# Antibody Fv variants against nicotinamidase

The target is nicotinamidase: MDSSVRALIVVDMQPDFMEGGPLATQAGASILPSVAERMKSEDYASIVATQDWHPAGHVSFASEHNAEPFSVIDLYGHDQVLWPDHCIQGTEGAALHPDLPWQRVSAIIRKGDNPRVDSYSGFLNNWGPDGNRPPTGLAGWLRERGITHVDCCGLARDFCVKWTAEDAAAAGFETRFLWTLTRPVDDGNDDNVRADLEKAGVQVLDTAG

The starting Fv, with its heavy (HC) and light (LC) chains each numbered sequentially: VH: QVQLQESGPGLVKPSETLSLTCTVSGFSLRNVQLHWVRQAPGKGLEWLGVIFPSGATKYNTPFTSRLTISVDTSKNQFSLKLSSVTAADTAVYYCARQDILYIFHWGQGTLVTVSS VL: EIVLTQSPDFQSVTPKEKVTITCRASQSVRRRLHWYQQKPDQSPKLLIKHASDLESGIPSRFSGSGSGTDFTLTINSLEAEDAATYYCQQDKAYPLTFGQGTKLEIK

The predicted pose of the binder on its target:
């Protein structure tokens, strides 16, 4: 396999999505060693990280709506999950996790910094007031470097990693989803997550790493 | 694999409290909504209420004075108590989880008969 | 409270026929409308989520359409095992509500 055209996208490896955090995934910290090992491999021309990076009072926070976390509102004509407050800019919980070799990363894509628009995918924000999903610039960054193939890992399997992989495939990248290097917010929905990824043309790799 | 299993007495006397437990496996209780739904014999489905991860509850209007839903995360269980039951409360009771993608996963149901 | 009204209440159908069941909401639920199948002595089984999204493991002969207040469940080539009661359900607003059900029988 030609590593000169392949990138690794390390999605939202942040303490707020791990044990003890306000939006903990199922055993999210457990993938740290395997993600670190993948980041050290010679399989990639580029490694990119994404980072959830919300202002305080972000529209996606249940607290901004006097609502229960994990409920849903209509936002600009689409369903918006309301989350616990998480990944607030400048907090320790929003930092990239210290146990990963970030010195190997060529770019960090901060997302969800617009206070009025949520962002799961590393490629596109969620729908804004005009009905469009604003790009983050990640697709262009990868294309300028001759990247044609991407591998996705990180947190959460069922949201940010899933949306990132789907958008990568839609943007024309040959996309692999490193299943065992992800952890979900809700593991009870894994069959649907896998089906959606396959329908989107994403190759799901679930061999043990 | 997601599994929910209802348990409790199948027979309850009028005016007493109906008490059911739902034991869950294959998912974390932390990030999902937990529901009770019932179905009287030969009738349709009736939503009773929900408990959120925070512990907050919402109950269907006819039940607000009689219904309590609670969760015990250490036992992977959540519970229903319905006080002052009558024959009209005879039904199959289902527990269910609603994931953050709004998909109900149902228990098998347990028949509760209210009879003197 | 959002009332869901299904039509028809009952339909006797021949295998291989196309079957259409409708659900009308008393106010908009956008796409937060789901379809369930229930066979005697079984719990409800999710078929279609979010108006049109087929649940994993459900045969492709089932499809859903609609948005807002008017929704349709379609079975494109009925099979004998599809004899059941079908319910629509909304989760746009509390209380969550179900349609009254549509019973399909095989002729």
């Amino acid at each position: 396999m030609d590593s000169s055209v392949r990138a690794l996208i390390v999605v939202d490896m942040q303490p707020d999505f791990m044990e003890g955090g306000p939006l903990a995934t199922q055993a999210g910290a457990s993938i740290l060693p395997s993600v670190a090992e993948r980041m050290k491999s010679e399989d990639y021309a580029s490694i990119v990280a994404t980072q959830d990076w919300h202002p305080a009072g972000h529209v996606s926070f249940a607290s901004e709506h006097n609502a229960e976390p994990f409920s849903v509102i209509d936002l600009y004509g689409h369903d918006q999950v309301l989350w616990p407050d998480h990944c607030i800019q400048g907090t320790e919980g929003a930092a990239l996790h210290p146990d990963l070799p970030w010195q190997r990363v060529s770019a960090i894509i901060r997302k969800g910094d617009n206070p009025r628009v949520d962002s799961y995918s590393g490629f596109l924000n969620n729908w804004g007031p005009d009905g469009n999903r604003p790009p983050t610039g990640l697709a262009g960054w990868l294309r300028e470097r001759g990247i044609t193939h991407v591998d996705c890992c990180g947190l959460a399997r069922d949201f940010c990693v899933k949306w990132t992989a789907e958008d990568a495939a839609a943007a024309g990248f040959e996309t692999r989803f490193l299943w065992t290097l992800t952890r979900p917010v809700d593991d009870g929905n894994d069959d649907n997550v896998r089906a959606d990824l396959e329908k989107a043309g994403v190759q799901v790799l679930d061999t043990a790493g | 694999q997601v599994q929910l299993q209802e348990s409790g007495p199948g027979l309850v006397k009028p005016s007493e409290t109906l008490s059911l437990t739902c034991t869950v496996s294959g998912f974390s209780l932390r990030n999902v909504q937990l529901h009770w739904v019932r179905q009287a014999p030969g009738k349709g489905l009736e939503w009773l209420g929900v408990i959120f991860p925070s512990g907050a509850t919402k109950y269907n209007t006819p039940f607000t004075s009689r219904l309590t839903i609670s969760v015990d995360t250490s036992k992977n269980q959540f519970s229903l108590k319905l006080s002052s039951v009558t024959a009209a409360d005879t039904a199959v009771y289902y527990c269910a989880r609603q994931d953050i993608l709004y998909i109900f996963h149902w228990g098998q149901g347990t028949l509760v008969t209210v009879s003197s | 409270e959002i009332v869901l009204t299904q039509s028809p209440d009952f339909q006797s159908v021949t295998p291989k026929e196309k079957v259409t069941i409708t659900c009308r909401a008393s106010q908009s639920v956008r796409r937060r409308l789901h379809w369930y199948q229930q066979k005697p002595d079984q719990s409800p089984k999710l078929l279609i989520k979010h108006a049109s999204d087929l649940e994993s493991g459900i045969p492709s002969r089932f499809s859903g359409s609609g948005s807002g207040t008017d929704f349709t469940l379609t079975i494109n080539s009925l099979e004998a095992e599809d004899a059941a009661t079908y319910y629509c359900q909304q989760d746009k607003a509390y209380p969550l509500t179900f349609g009254q059900g549509t019973k399909l029988e095989i002729k």

All structures and outcomes below are computational predictions, and none has been confirmed by experiment.

## The light chain near target Asp79

The first candidate changes LC arginine 32 to lysine in CDR-L1, where the arginine rests against target Val72 and Asp79. When introduced into the starting design, which is the initial reference, the edit is predicted to impair binding. The lysine forms a salt bridge with target Asp79, but the arginine's packing is gone, and LC Arg30 loses contact with target His78. Charge alone seems insufficient here, and the broader arginine side chain probably fits better.

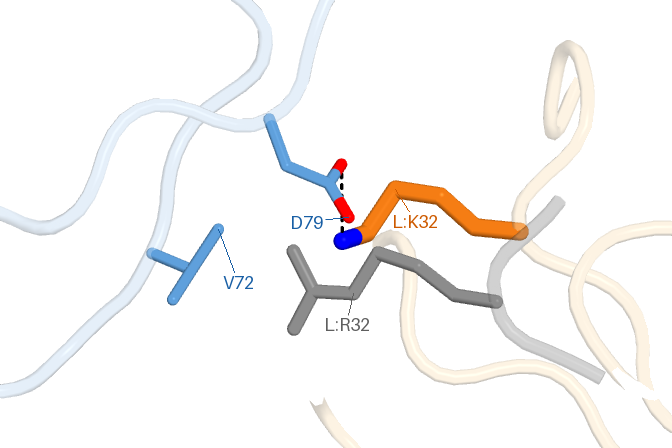
LC arginine 32 to lysine beside target Val72 and Asp79, with the old side chain in gray, the new one in orange and target residues in blue. Each close-up shows one of several predicted models, with close polar atoms joined by dashes; the text follows the consensus of the predictions, so the two can differ.

## The heavy chain along the target's acidic loops

The next edit is HC histidine 105 to tyrosine, at a CDR-H3 position that only grazes target Gly188. Predicted affinity falls below that of the reference, so histidine stays. The tyrosine packs against target Gly188 and hydrogen bonds to its backbone, added contacts that do not explain the decline.

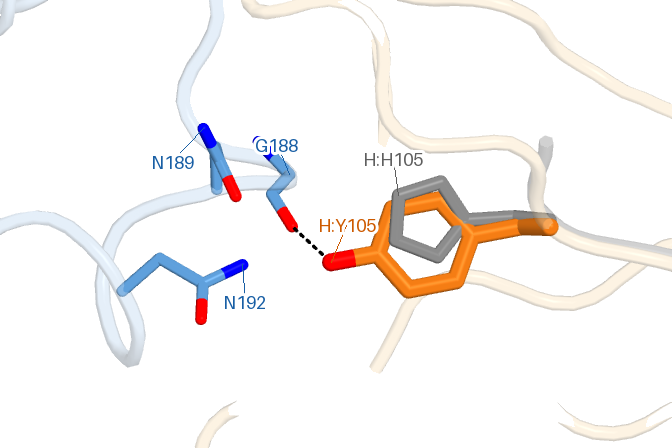
HC histidine 105 to tyrosine, with target Gly188, Asn189 and Asn192.

In CDR-H1, HC phenylalanine 27 to lysine replaces a ring in marginal contact with target Asp186, Asp187 and Gly188. This candidate outperforms the reference in modelled binding and takes its place. The lysine lies against target Asp187 and Gly188 and hydrogen bonds to the backbone of the former. HC Arg97 also gains a salt bridge with target Asp187, and HC Ile100 gains packing and a backbone hydrogen bond with target Asp186. A flexible, positive side chain plausibly suits this acidic loop better than an aromatic ring.

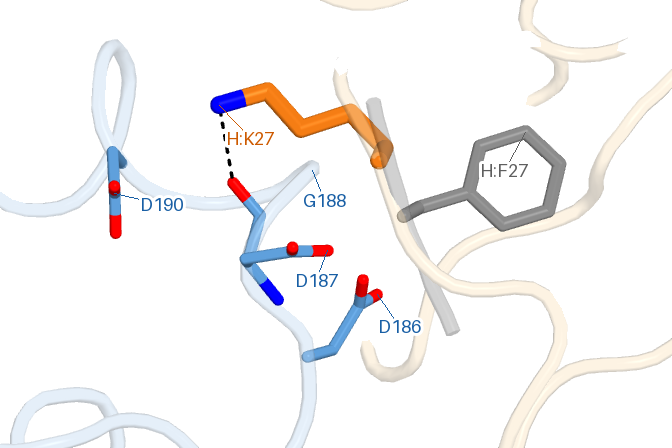
HC phenylalanine 27 to lysine, with target Asp186, Asp187, Gly188 and Asp190.

HC serine 28 to proline alters the adjacent residue, whose backbone hydrogen bonds to target Asp187. The edit is predicted to impair binding severely and is dropped. No reliable bound arrangement emerges, so new contacts cannot be assigned. Proline lacks an amide hydrogen and restricts the backbone, and either property could disrupt this part of CDR-H1.

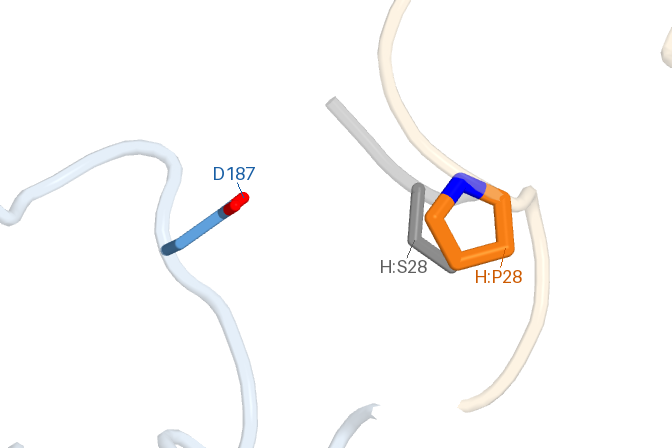
HC serine 28 to proline, with target Asp187.

The next candidate pairs HC valine 32 to lysine in CDR-H1 with HC phenylalanine 52 to arginine in CDR-H2. The original residues sit against target Asp186 and Glu68, respectively. Computed affinity stands far below that of the reference, and neither edit is kept. Both new residues maintain those contacts, and the lysine adds a salt bridge with target Asp186. However, HC Asn31 loses its hydrogen bonds to the backbone of target Ala24 and Val185, along with its packing against the latter. That disturbance may outweigh the new charge pair, although neither edit can be blamed individually.

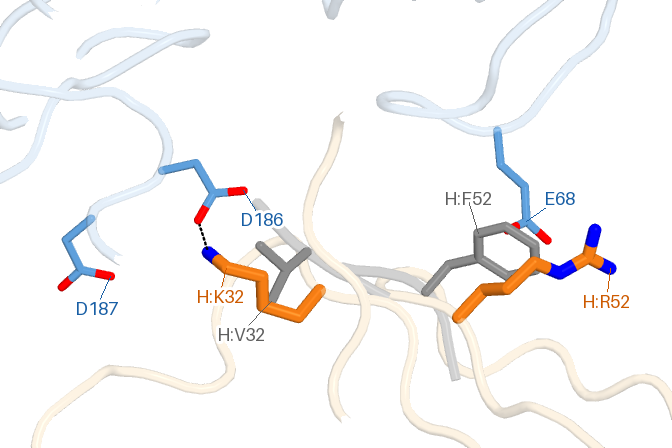
HC valine 32 to lysine and HC phenylalanine 52 to arginine, with target Glu68, Asp186 and Asp187.

Within CDR-H1, HC arginine 30 to lysine is combined with HC glutamine 33 to leucine. The arginine brushes target Ala24, Thr25 and Val185, while the glutamine hydrogen bonds to the backbone of target Phe70. The binder carrying both edits is predicted to outperform the reference, and both are carried forward. The lysine has no persistent target contact, and the leucine only skims target Phe70. Elsewhere, HC Asp99 now meets target Asn189, and LC Arg32 packs against target Asp79 again. The benefit may be indirect, since contacts at the edited positions do not account for it.

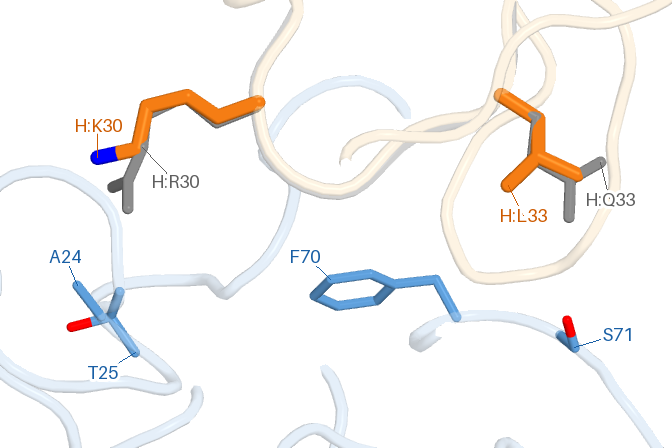
HC arginine 30 to lysine and HC glutamine 33 to leucine, with target Ala24, Thr25, Phe70 and Ser71.

## Around target Asn192 and the Phe70 strand

LC lysine 49 to valine changes a framework residue that lightly touches target Asn192. In this binder, the edit is expected to weaken binding, so lysine is retained. Valine makes no lasting contact with the target. A long, polar side chain may be more useful beside this helix than its faint contact suggests.

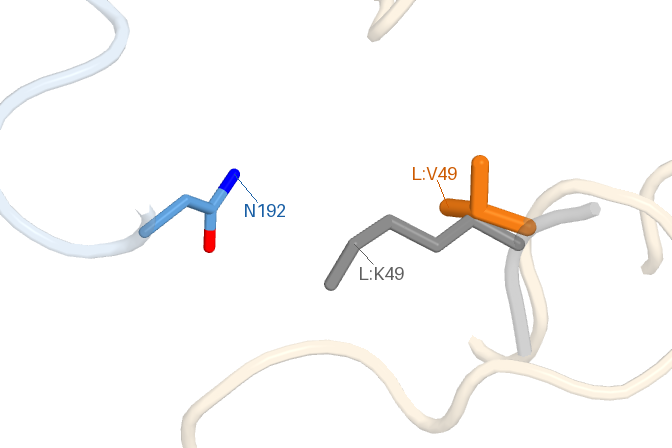
LC lysine 49 to valine, with target Asn192.

Another candidate joins HC serine 54 to arginine in CDR-H2 with HC tyrosine 102 to leucine in CDR-H3. The serine hydrogen bonds to target Glu68. The tyrosine packs against target Val72 and hydrogen bonds to the backbone of target Phe70 and Val72. Predicted affinity lies far below that of the reference, which is unchanged. The arginine rests on target Pro69 and the leucine on target Val72, but the hydrogen bonds at both positions disappear. Their loss probably outweighs the packing gained by HC Leu33 and Phe52, though the share of each edit is unknown.

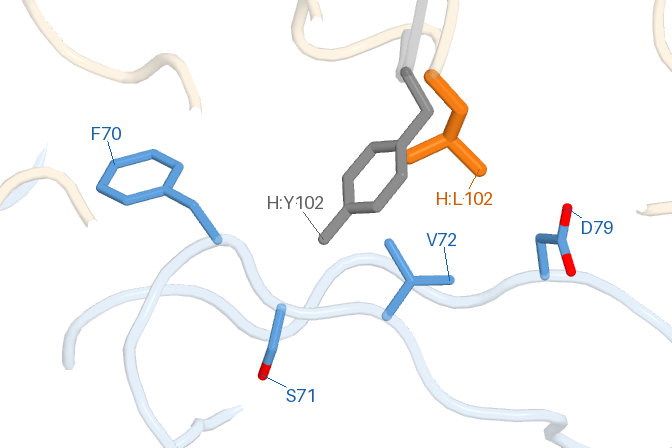
HC tyrosine 102 to leucine, with target Phe70, Ser71, Val72 and Asp79.

HC phenylalanine 104 to leucine affects a CDR-H3 residue with no consistent target contact. This candidate surpasses the reference in computed binding and replaces it. The leucine only grazes target Gly188, Asn189 and Asn192, but its neighbours change partners. HC Ile100 gains packing with target Val81 and loses its backbone bond to target Asp186. HC Leu101 moves from target Asn189 to Val72, while HC Tyr102 trades packing against target Val72 for a hydrogen bond to target Asn189. The smaller side chain may let the loop settle more favorably.

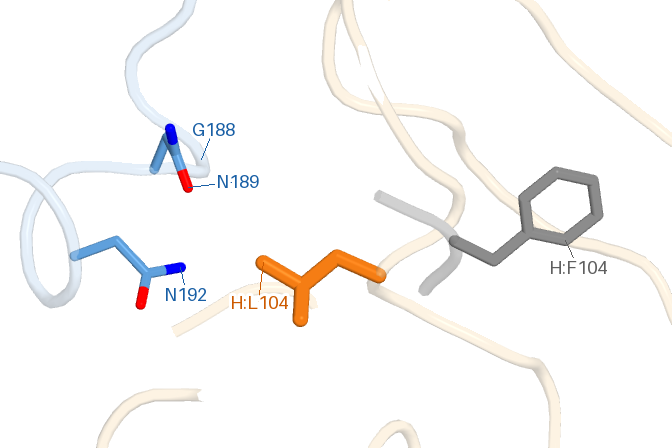
HC phenylalanine 104 to leucine, with target Gly188, Asn189 and Asn192.

## Target Gln26, the hydrophobic patch and its polar surroundings

In CDR-H1, HC lysine 30 to leucine replaces a side chain that just reaches target Gln26. The edit has no clear effect on predicted binding and is not adopted. Leucine packs against target Gln26, and HC Asp99 gains a hydrogen bond to target Asn189, but these additions appear to bring little net benefit.

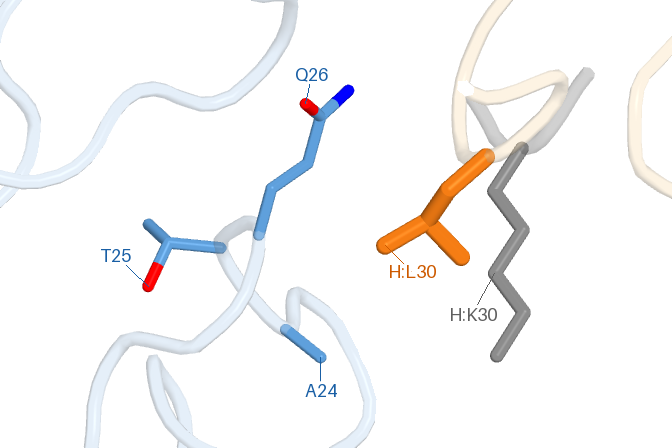
HC lysine 30 to leucine, with target Ala24, Thr25 and Gln26.

HC leucine 101 to phenylalanine enlarges a CDR-H3 residue lying against target Val72 and Val81. Modelled affinity is about level with that of the reference, so leucine stays. The ring keeps both contacts and reaches target Phe159, while HC Ile100 loses its packing with target Val185. The gain and loss may offset each other.

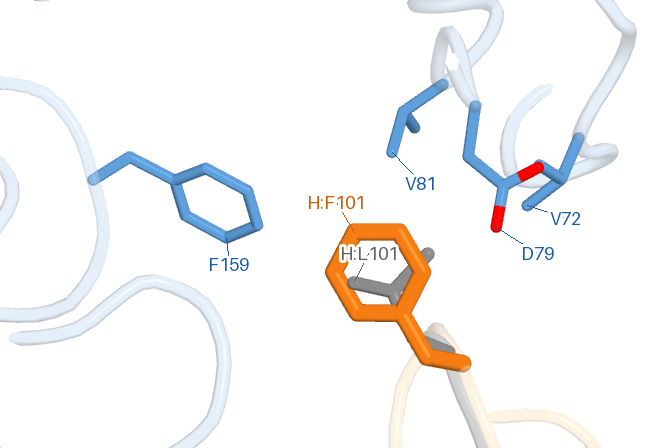
HC leucine 101 to phenylalanine, with target Val72, Asp79, Val81 and Phe159.

The next candidate combines HC phenylalanine 52 to tryptophan, HC aspartate 99 to threonine and LC glutamate 55 to asparagine, in CDR-H2, CDR-H3 and CDR-L2, respectively. The phenylalanine contacts target Glu68, and the glutamate hydrogen bonds to target Asn192. The aspartate sits against target Asn189 and the similarly charged target Asp186. With all three edits, the binder is predicted to outperform the reference and becomes the new one.

Tryptophan keeps the contact with target Glu68 and adds a hydrogen bond to target Ser71. Threonine still packs against target Asn189, and asparagine preserves the bond to target Asn192, although LC Lys49 loses its own hydrogen bond there. Removing two negative charges near an acidic surface may help, as may the tryptophan's hydrogen bond, but the contributions are not separated.

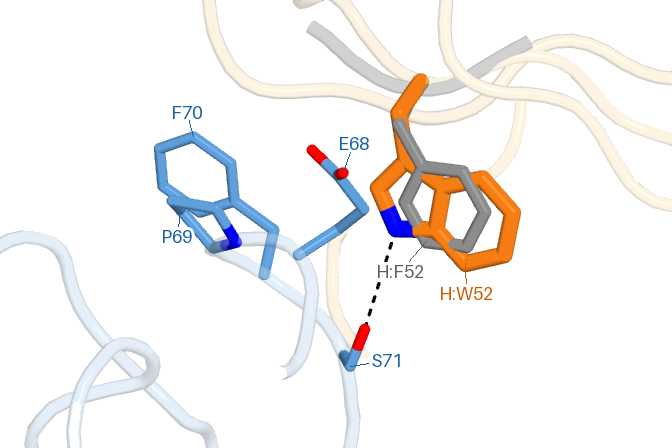
HC phenylalanine 52 to tryptophan, with target Glu68, Pro69, Phe70 and Ser71.

HC asparagine 31 to phenylalanine replaces a CDR-H1 residue that hydrogen bonds to the backbone of target Ala24 and Val185 and packs against target Phe70 and Val185. The edit leaves predicted binding about the same and is not kept. The ring retains only the contact with target Phe70. HC Lys27 and Arg97 lose their polar links to target Asp187, while HC Leu101 reaches target Phe159. Hydrophobic packing may compensate, but the contacts do not readily explain why these losses are tolerated.

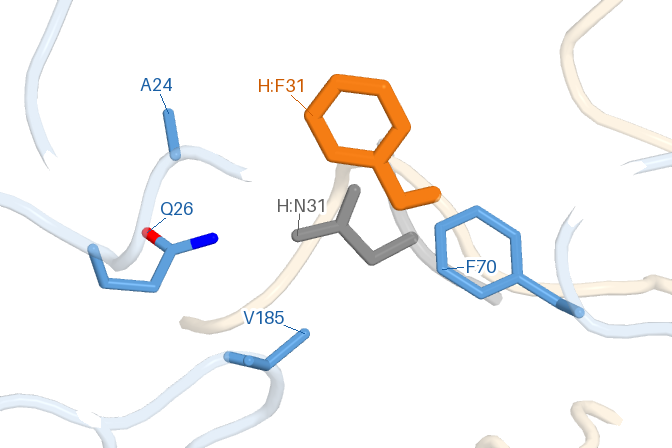
HC asparagine 31 to phenylalanine, with target Ala24, Gln26, Phe70 and Val185.

HC serine 28 to alanine, HC lysine 30 to arginine and HC threonine 99 to serine are made together. The original serine brushes target Gln26 and Asp187, the lysine has no stable partner, and the threonine rests on target Asn189. Computed affinity is roughly level with that of the reference, and none of the edits is retained. HC Ala28 makes no sustained contact, HC Arg30 skims target Ala24, and HC Ser99 hydrogen bonds to target Asp186. HC Leu101 gains packing with target Val72 and Val81 as HC Ile100 loses it with target Phe70 and Trp83, so the changes may balance.

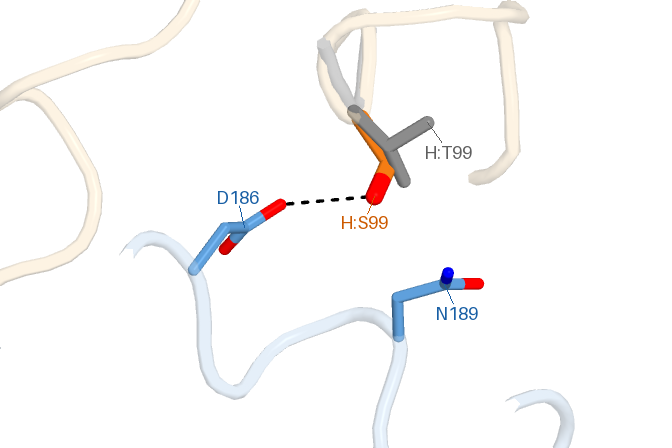
HC threonine 99 to serine, with target Asp186 and Asn189.

HC lysine 30 to leucine is then made in the current reference, where the lysine does not consistently reach the target. This candidate approximately matches the reference in predicted binding, and lysine remains. Leucine again lies against target Gln26, which supports the inference that this contact adds little.

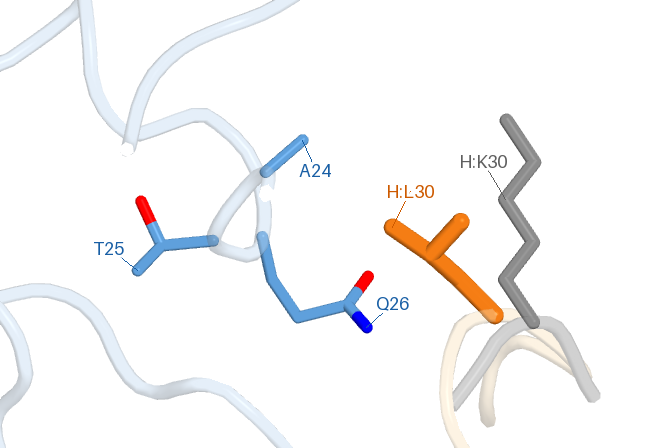
HC lysine 30 to leucine, beside target Ala24, Thr25 and Gln26.

## The whole interface

The best design overall is: VH: QVQLQESGPGLVKPSETLSLTCTVSGKSLKNVLLHWVRQAPGKGLEWLGVIWPSGATKYNTPFTSRLTISVDTSKNQFSLKLSSVTAADTAVYYCARQTILYILHWGQGTLVTVSS VL: EIVLTQSPDFQSVTPKEKVTITCRASQSVRRRLHWYQQKPDQSPKLLIKHASDLNSGIPSRFSGSGSGTDFTLTINSLEAEDAATYYCQQDKAYPLTFGQGTKLEIK

It carries HC Lys27, Lys30, Leu33, Trp52, Thr99 and Leu104, together with LC Asn55. Its interface is modelled with confidence, and its predicted binding is far better than that of the starting design.

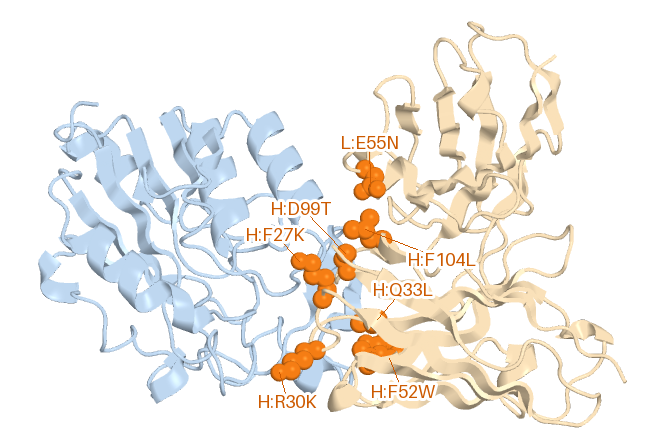
The final complex, with the target in pale blue, the binder in pale orange and side chains that differ from the start as orange spheres.

The predictions favor positive charge at particular acidic sites. HC Lys27 and Arg97 face the loop containing target Asp186 and Asp187. LC Arg30 and Arg32 cover target Asp74 and Asp79, with arginine preferred to lysine at LC position 32. Neutral polar residues appear suitable at HC position 99 and LC position 55, as does tryptophan at HC position 52, though that evidence comes from combined edits.

Hydrophobic packing centers on HC Ile100, which meets target Phe70, Val81, Trp83, Phe159 and Val185, and leucine is favored over phenylalanine at HC position 104. Around this patch, the predictions favor keeping the hydrogen-bonding pair HC Ser54 and Tyr102, which in the best design reach target Glu68 and target Asn189 and Asn192, respectively. HC positions 30, 31 and 101 tolerate the hydrophobic replacements tried, without clear gain.

The predictions disfavor proline at HC position 28, tyrosine at HC position 105 and valine at LC position 49. They also disfavor HC Lys32 with Arg52, and HC Arg54 with Leu102. Both pairs add positive charge, which suggests that even on this acidic surface, charge helps only where it fits the surrounding packing and hydrogen bonds.